Designing a minibinder against an Advenella thioesterase

An arginine projects from a strand of this Advenella thioesterase, and in the starting model it held the binder through both a salt bridge and hydrogen bonds to the backbone. Everything said here about structures and binding comes from computation, not measurement.

Target sequence: MPDSVLSAPEQGGSVQGEHRHVFVLRWADMDALQHVNNTVYFRAIEEARMQIFGPLRHLFGPGIGVVLARAECDFLKPMSWPGNIEVVHHLVRIGRSSMECNILIRKQGEPEILYARSRAVVVLSDLASGKSSPWPAALLEQLQRQFAAAPSHAGV

Starting binder, 65 residues: MKKRKFRYYSLFFGDGLGSDFISPEEAFDRSLNLFTEEEKEKLDEMDDEEVAAEIIKRYKEKYGQ

Modelled complex:
């Protein structure tokens, strides 16, 4: 039996996992109100996404890219320096050509405080035609490894 | 905890279409302003693959990709 999508922990992945990225806050990331500028949140989320997909770009195929088809972000509480942003991608589903994640923004060391919440859907697409492209099997396998952290049943 | 959501859309990643030398602020601005608010309402009713196609089309029209 082939491993189901996102369900093969013994070889490098678990289903319903998460990807965690720690983004170091710098003093220069503060706005005039001494709060993290909203663009910094988007940069942290994007950096995490690049850590997931960047190492795998050789598996996309010629002319294939990743499009951020849905992305929303709720800014719930202002964050301040010093500290580190903790960006957690929770895998919600993988479709034929798409992947949906819930993304939680916390400050490292403050697990009970949610600073921002985002939802994103990416679509693998042929950039010349605009048509979606199904996930190659090798790419799916490696994506599962990116989400091989702790399993989570509690998406937000 | 009622907060306004910001919707954004981008060409995220792809060989040969990576962002050349635009600032992070410009990249963010492009992602927020690729579509008008009225267009975003229409996009909410489309499936994800259709939205991706529209993003690619609009990005090429506006930025020459």
């Amino acid at each position: 039996m082939p491993d189901s999508v996102l369900s093969a922990p013994e070889q490098g992945g678990s289903v319903q996992g998460e990807h965690r990225h720690v983004f170091v806050l710098r003093w220069a990331d503060m706005d005039a109100l001494q709060h993290v500028n909203n663009t910094v949140y988007f940069r942290a989320i994007e950096e995490a996404r690049m850590q997931i997909f960047g190492p795998l770009r050789h598996l996309f195929g010629p002319g294939i890219g990743v499009v951020l088809a849905r992305a929303e972000c709720d800014f719930l509480k202002p964050m301040s320096w010093p500290g580190n942003i903790e960006v957690v991608h929770h895998l919600v589903r993988i479709g034929r050509s798409s992947m949906e994640c819930n993304i939680l923004i916390r400050k490292q060391g403050e697990p009970e405080i949610l600073y921002a919440r985002s939802r994103a859907v990416v679509v693998l697409s042929d950039l010349a035609s605009g048509k979606s492209s199904p996930w190659p099997a090798a790419l799916l396998e490696q994506l599962q490894r990116q989400f091989a952290a702790a399993p989570s049943h509690a998406g937000v | 905890m009622k907060k306004r959501k910001f919707r954004y859309y981008s060409l995220f990643f792809g060989d040969g279409l990576g962002s050349d030398f635009i600032s992070p602020e410009e990249a963010f601005d492009r992602s927020l302003n690729l579509f008008t608010e009225e267009e975003k309402e229409k996009l909410d009713e489309m499936d994800d693959e259709e939205v991706a196609a529209e993003i690619i089309k609009r990005y090429k029209e506006k930025y020459g990709q």

That arginine was the target's Arg70. The binder's strand paired with the target's strand from Val66 to Cys73, with the binder's first and third helices resting nearby. Every replacement was made in the binder, on the best design so far.

Design 1. My guess, from the predictions, was that Asp48→Glu with Ala52→Tyr greatly weakened binding. In the third helix, Asp48 had formed salt bridges with the target's Arg70 and Arg93, and Ala52 had rested against its Val67 and Val123. No reliable bound arrangement emerged afterwards. Tyrosine may have been too bulky, though the longer acid could also have contributed.

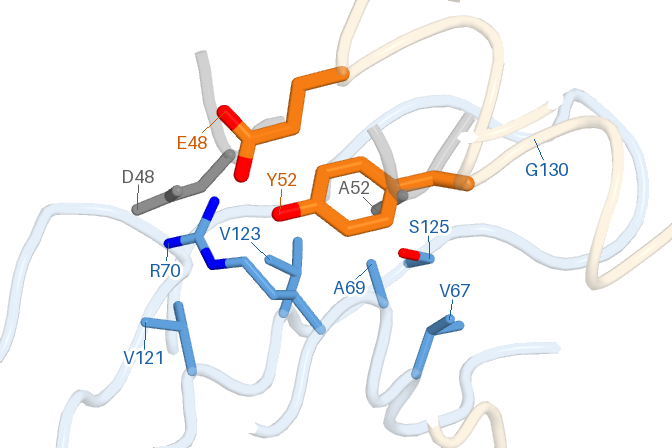
Asp48→Glu and Ala52→Tyr near the target's Val67, Arg70 and Val123, with old side chains gray, new ones orange and target residues blue. These views use one predicted model apiece and draw its polar contacts as dashes; a bond that most other predictions lack is treated as absent in the text.

Design 2. With Asp44→Leu and Ile56→Val in place, the modelled binder appeared to match the starting one, which was retained. Position 44, in the second helix, went from grazing the target's Arg70 to having no consistent contact. In the third helix, the shorter Val56 lost the target's Val67 but still met Leu127 and Gly130.

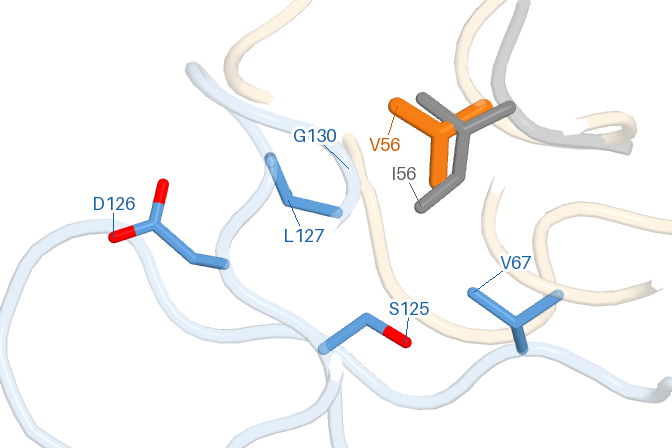
Ile56→Val beside the target's Val67, Leu127 and Gly130.

Design 3. With Leu43→Trp and Glu49→Arg, the target was predicted to be engaged less well than by the best design so far. Trp43, in the second helix, lost the backbone hydrogen bond to the target's Arg70. The binder's Arg49, in the third, still touched Ser132 but lacked the glutamate's hydrogen bond to Ser97. A bond between the paired strands also vanished; either replacement could have been responsible.

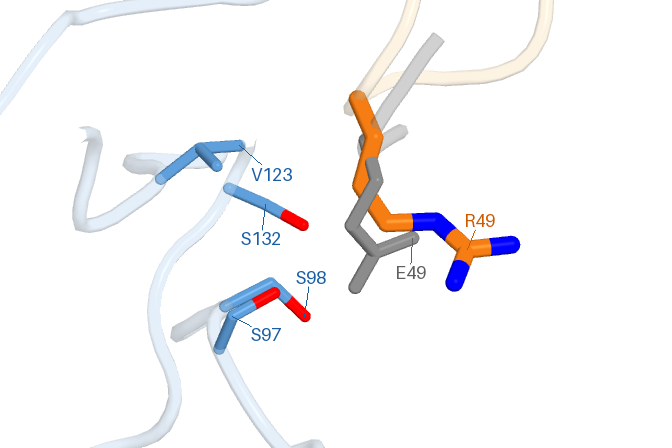
Glu49→Arg near the target's Ser97 and Ser132.

Design 4. Next came Gly14→Leu with Ile56→Val, giving a binder predicted to be about as tight as the best design so far, which stayed. Leu14, in a loop, only brushed the target's Leu127, so its hydrophobic bulk found little use. Val56 again gave up the target's Val67, suggesting that this contact was dispensable.

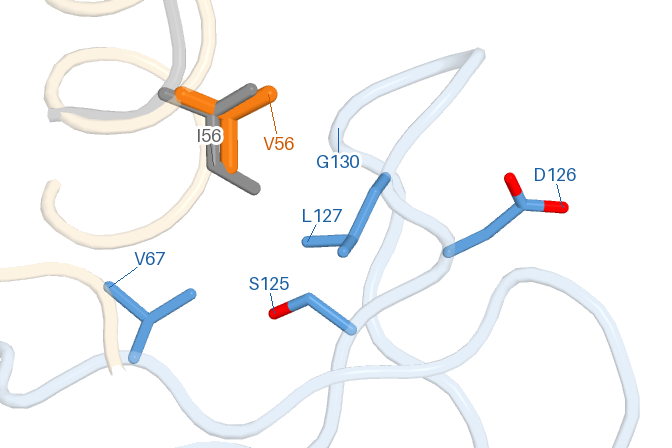
Ile56→Val with the target's Val67 and its loop residues Leu127 and Gly130.

Design 5. The variant with Arg4→Asn and Phe12→Glu was predicted to bind better and was kept. Both positions lay in the binder's strand, where residue 4 remained peripheral. Phe12 had lain against the target's Glu46, Arg49, Met50, Phe53 and Val66. Glu12 kept the backbone bond to Val66 and formed a salt bridge with Arg49. That pairing plausibly outweighed the nearby negative charge of Glu46, although neither replacement was tested alone.

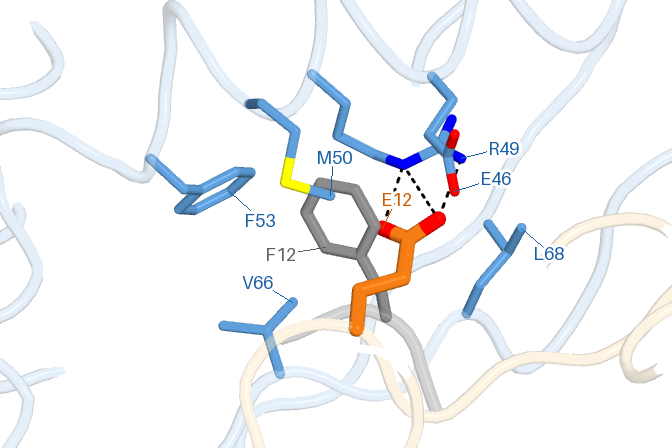
Phe12→Glu among the target's Glu46, Arg49, Met50 and Leu68.

Design 6. My reading of the prediction was that Lys5→Glu with Gly14→Glu weakened binding, so design 5 stood. Lys5, on the binder's strand, had formed a salt bridge with the target's Glu72, whereas Glu5 found no lasting partner. Glu14 hardly touched the target. Placing an acid near the target's Glu72 and Asp74 was the likelier problem.

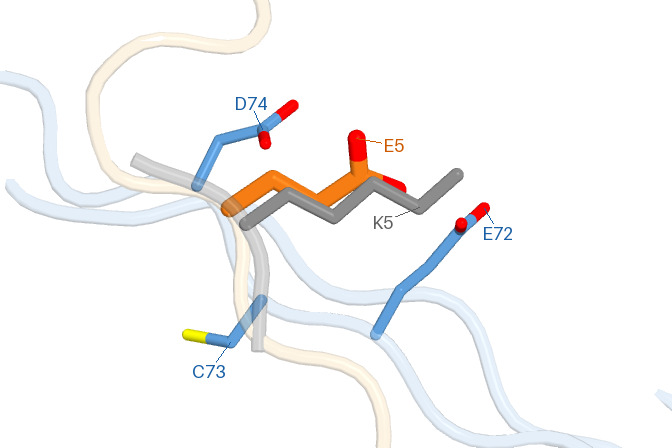
Lys5→Glu opposite the target's Glu72 and Asp74.

Design 7. With Ser10→Ile and Phe13→Trp, the modelled binder appeared to fall far short of the best design so far. Ile10 lost serine's backbone bond to the target's Leu68. Trp13 reached the same largely hydrophobic pocket as phenylalanine, including the target's Met50, Phe53 and Phe60, but both it and Glu12 lost their backbone bonds to Val66. The extra bulk may have pried the strands apart.

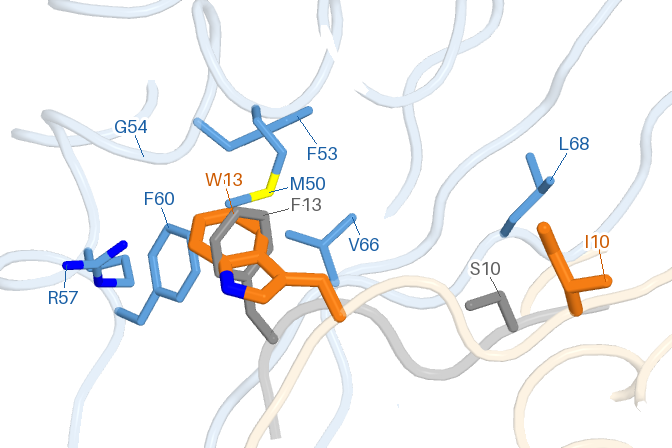
Ser10→Ile and Phe13→Trp near the target's Met50, Phe53, Phe60, Val66 and Leu68.

Design 8. With Ala52→Tyr and Ile56→Tyr, predicted engagement of the target was far worse than with design 5. The original residues, a helical turn apart, had both rested on the target's Val67. With the tyrosines, the binder could not be placed with confidence. Two large rings probably did not fit beneath this helix.

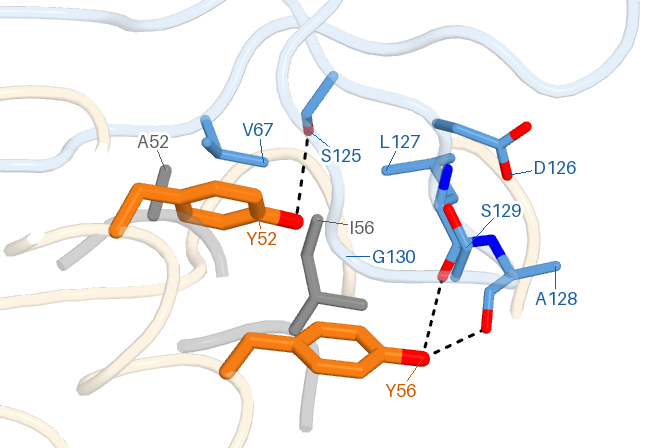
Ala52→Tyr and Ile56→Tyr near the target's Val67, Leu127 and Gly130.

Design 9. Glu12→Ala and Phe13→Tyr were evaluated together, and the result was a looser predicted binder than the best design so far. Ala12 could not bridge to the target's Arg49. Tyr13 kept Met50 but lost the rest of the pocket, perhaps because its hydroxyl was costly to bury. Both backbone bonds to the target's Val66 survived, pointing to the side chains.

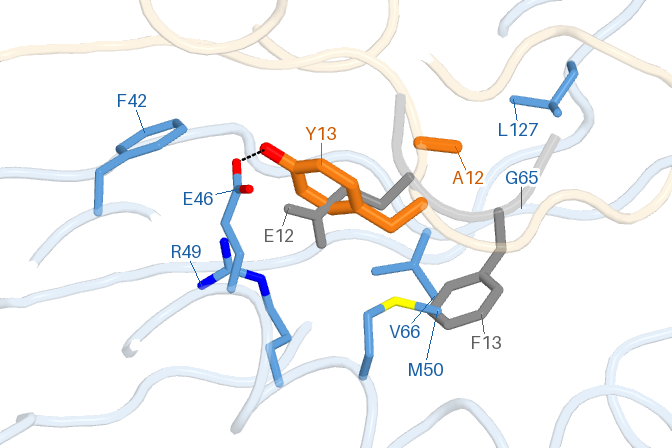
Glu12→Ala and Phe13→Tyr beside the target's Arg49, Met50 and Val66.

Design 10. The variant with Phe6→Ile and Phe28→Ile bound better in the prediction and was carried forward. Ile6, a residue well suited to strands, kept the target's Phe75, added Phe42 and restored a backbone bond to Cys73 seen in the starting model. In the first helix, Ile28 added the target's Arg43 to Thr39 and Phe42, and the binder's Leu32 also reached Phe42. The smaller side chains may together have allowed closer packing around that ring.

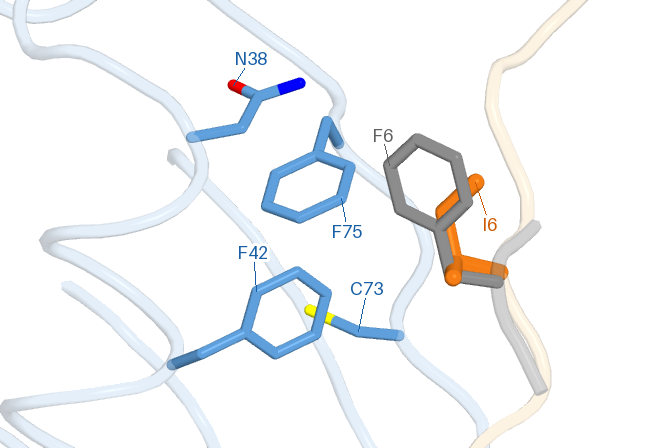
Phe6→Ile among the target's Phe42, Cys73 and Phe75.

Design 11. My guess from the models was that Ser19→Val with Ala27→Lys left binding essentially unchanged, so design 10 remained. Loop position 19 had no regular target contact with either residue. Lys27, in the first helix, gained a salt bridge to the target's Glu46 that alanine could not make, yet the design showed no clear benefit.

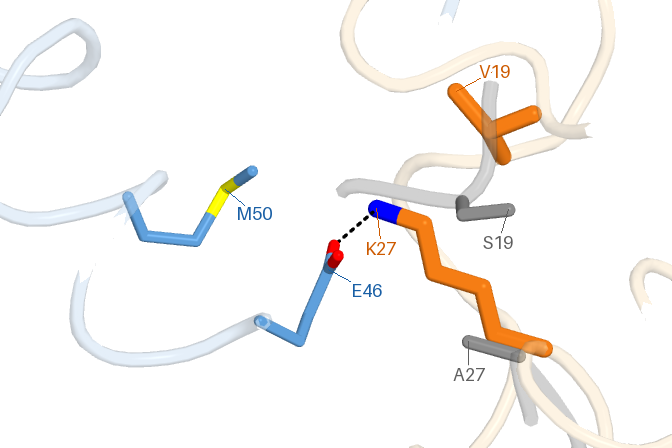
Ser19→Val and Ala27→Lys, with the target's Glu46 and Met50.

Design 12. With Pro24→Gln and Glu25→Asp in the first helix, the modelled binder appeared to equal the best design so far and was not adopted. Gln24 kept proline's contact with the target's Arg43 and added a hydrogen bond to its backbone. Asp25 turned a glancing contact with that arginine into a salt bridge. Such polar gains may merely have replaced interactions with water.

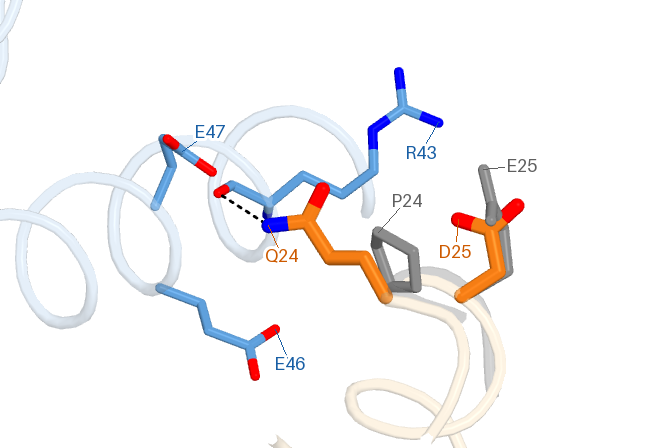
Pro24→Gln and Glu25→Asp near the target's Arg43.

Design 13. With Ile6→Lys and Ala52→Leu, the target was engaged less well in the prediction than by design 10. Lys6 preserved isoleucine's contacts. Leu52 touched more of the target than alanine had, but the binder's Asp48 lost Arg93 and Val121, and its Leu43 lost Arg70. Leucine may have shifted the third helix, though a charge beside the target's phenylalanines could also have hurt.

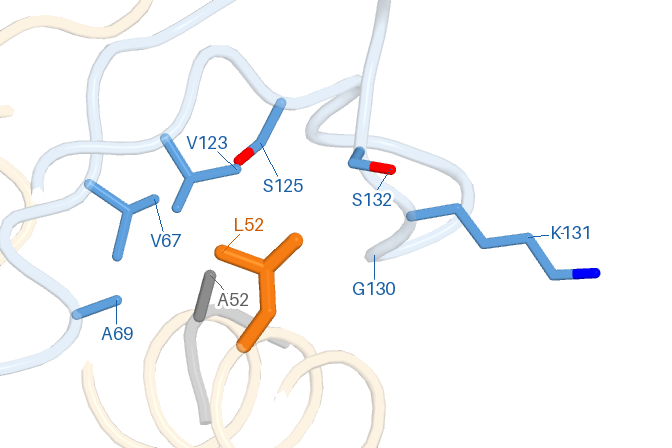
Ala52→Leu among the target's Val67, Val123, Ser125 and Ser132.

Design 14. Here the pair was Ile6→Val and Ala52→Phe, and the predicted binding was far looser than for the best design so far. Val6 retained the target's Phe42, Phe75 and Cys73. Phe52 left Val67 for Ala69 and Ser132, and the binder's Asp48 again lost Arg93 and Val121. Crowding at position 52 seemed the likelier cause.

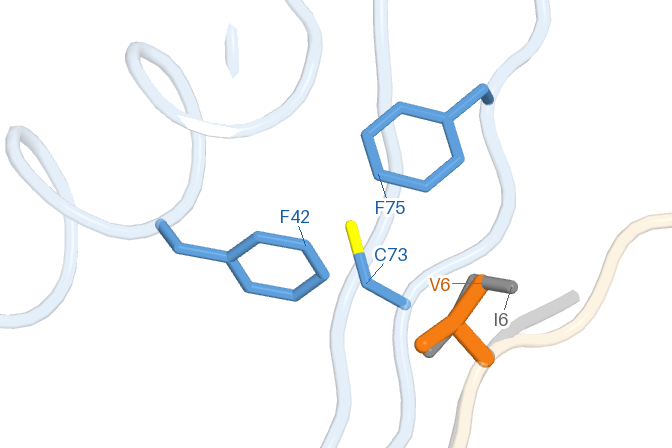
Ile6→Val beside the target's Phe42, Cys73 and Phe75.

Design 15. The variant with Ile28→Met and Ala52→Tyr was predicted to bind far worse and was dropped. Met28 kept the target's Phe42 but lost Thr39 and Arg43. Tyr52 traded Val67 for Ala69, and the binder's Asp48 once more lost its bridge to Arg93. Every enlargement at position 52 had fared poorly, although each came with another replacement.

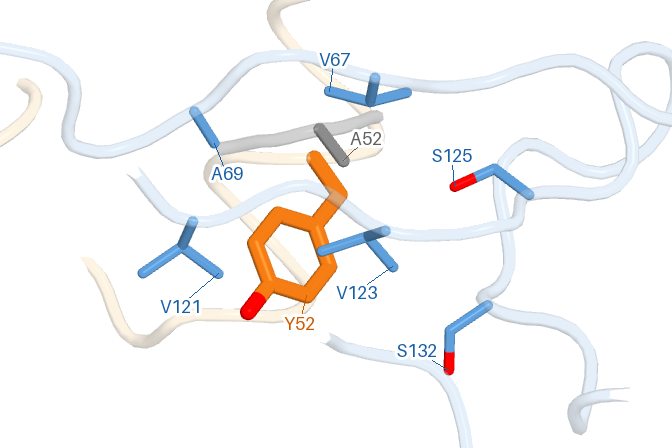
Ala52→Tyr near the target's Val67, Ala69 and Val123.

Design 16. I took the prediction to mean that Glu49→Asn with Ile55→Trp greatly weakened binding relative to design 10. In the third helix, Asn49 still touched the target's Ser132, while Trp55 kept Val67 but lost Ala69. Distant binder residues also let go, including Asp20 from the target's Arg57, suggesting that the large ring shifted the whole binder.

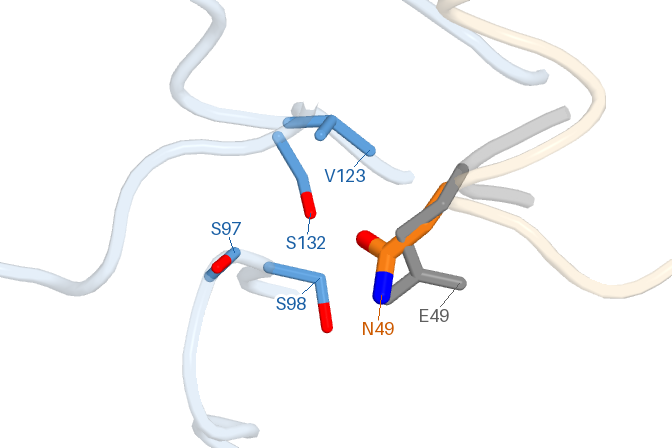
Glu49→Asn near the target's Ser97 and Ser132.

Design 10 was the best overall, carrying Arg4→Asn, Phe6→Ile, Phe12→Glu and Phe28→Ile. It was predicted to bind far better than the start, with a confidently modelled interface.

Final binder: MKKNKIRYYSLEFGDGLGSDFISPEEAIDRSLNLFTEEEKEKLDEMDDEEVAAEIIKRYKEKYGQ

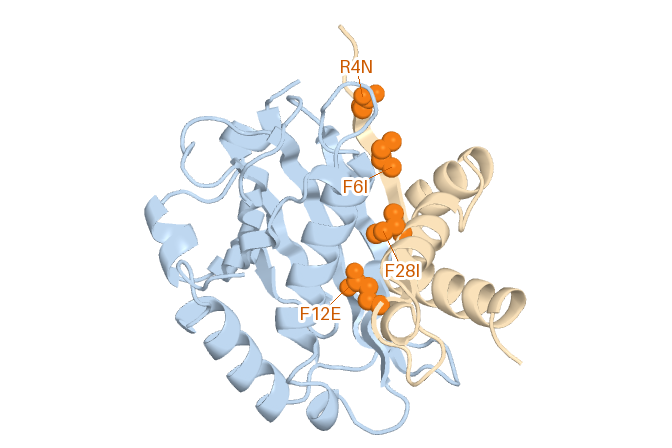
The final complex, with the target pale blue, the binder pale orange and side chains that differ from the start as orange spheres.

For this target, the predictions favored a binder strand paired through positions 6, 8, 10, 12 and 13, with serine retained at 10. They favored Lys5 opposite the target's Glu72, Glu12 beside its Arg49, Phe13 in the pocket lined by its Met50, Phe53 and Phe60, and isoleucines at 6 and 28 around its Phe42. On the third helix, they favored Asp48 between the target's Arg70 and Arg93, tiny Ala52, Ile55, and isoleucine or valine at 56. Extra polar contacts from the first helix brought no clear predicted gain. The features to avoid, judging from paired replacements, were an acid at 5, tryptophan at 43, tyrosine or tryptophan at 13 and, above all, bulk where the third helix meets the target's Val67 and Val123.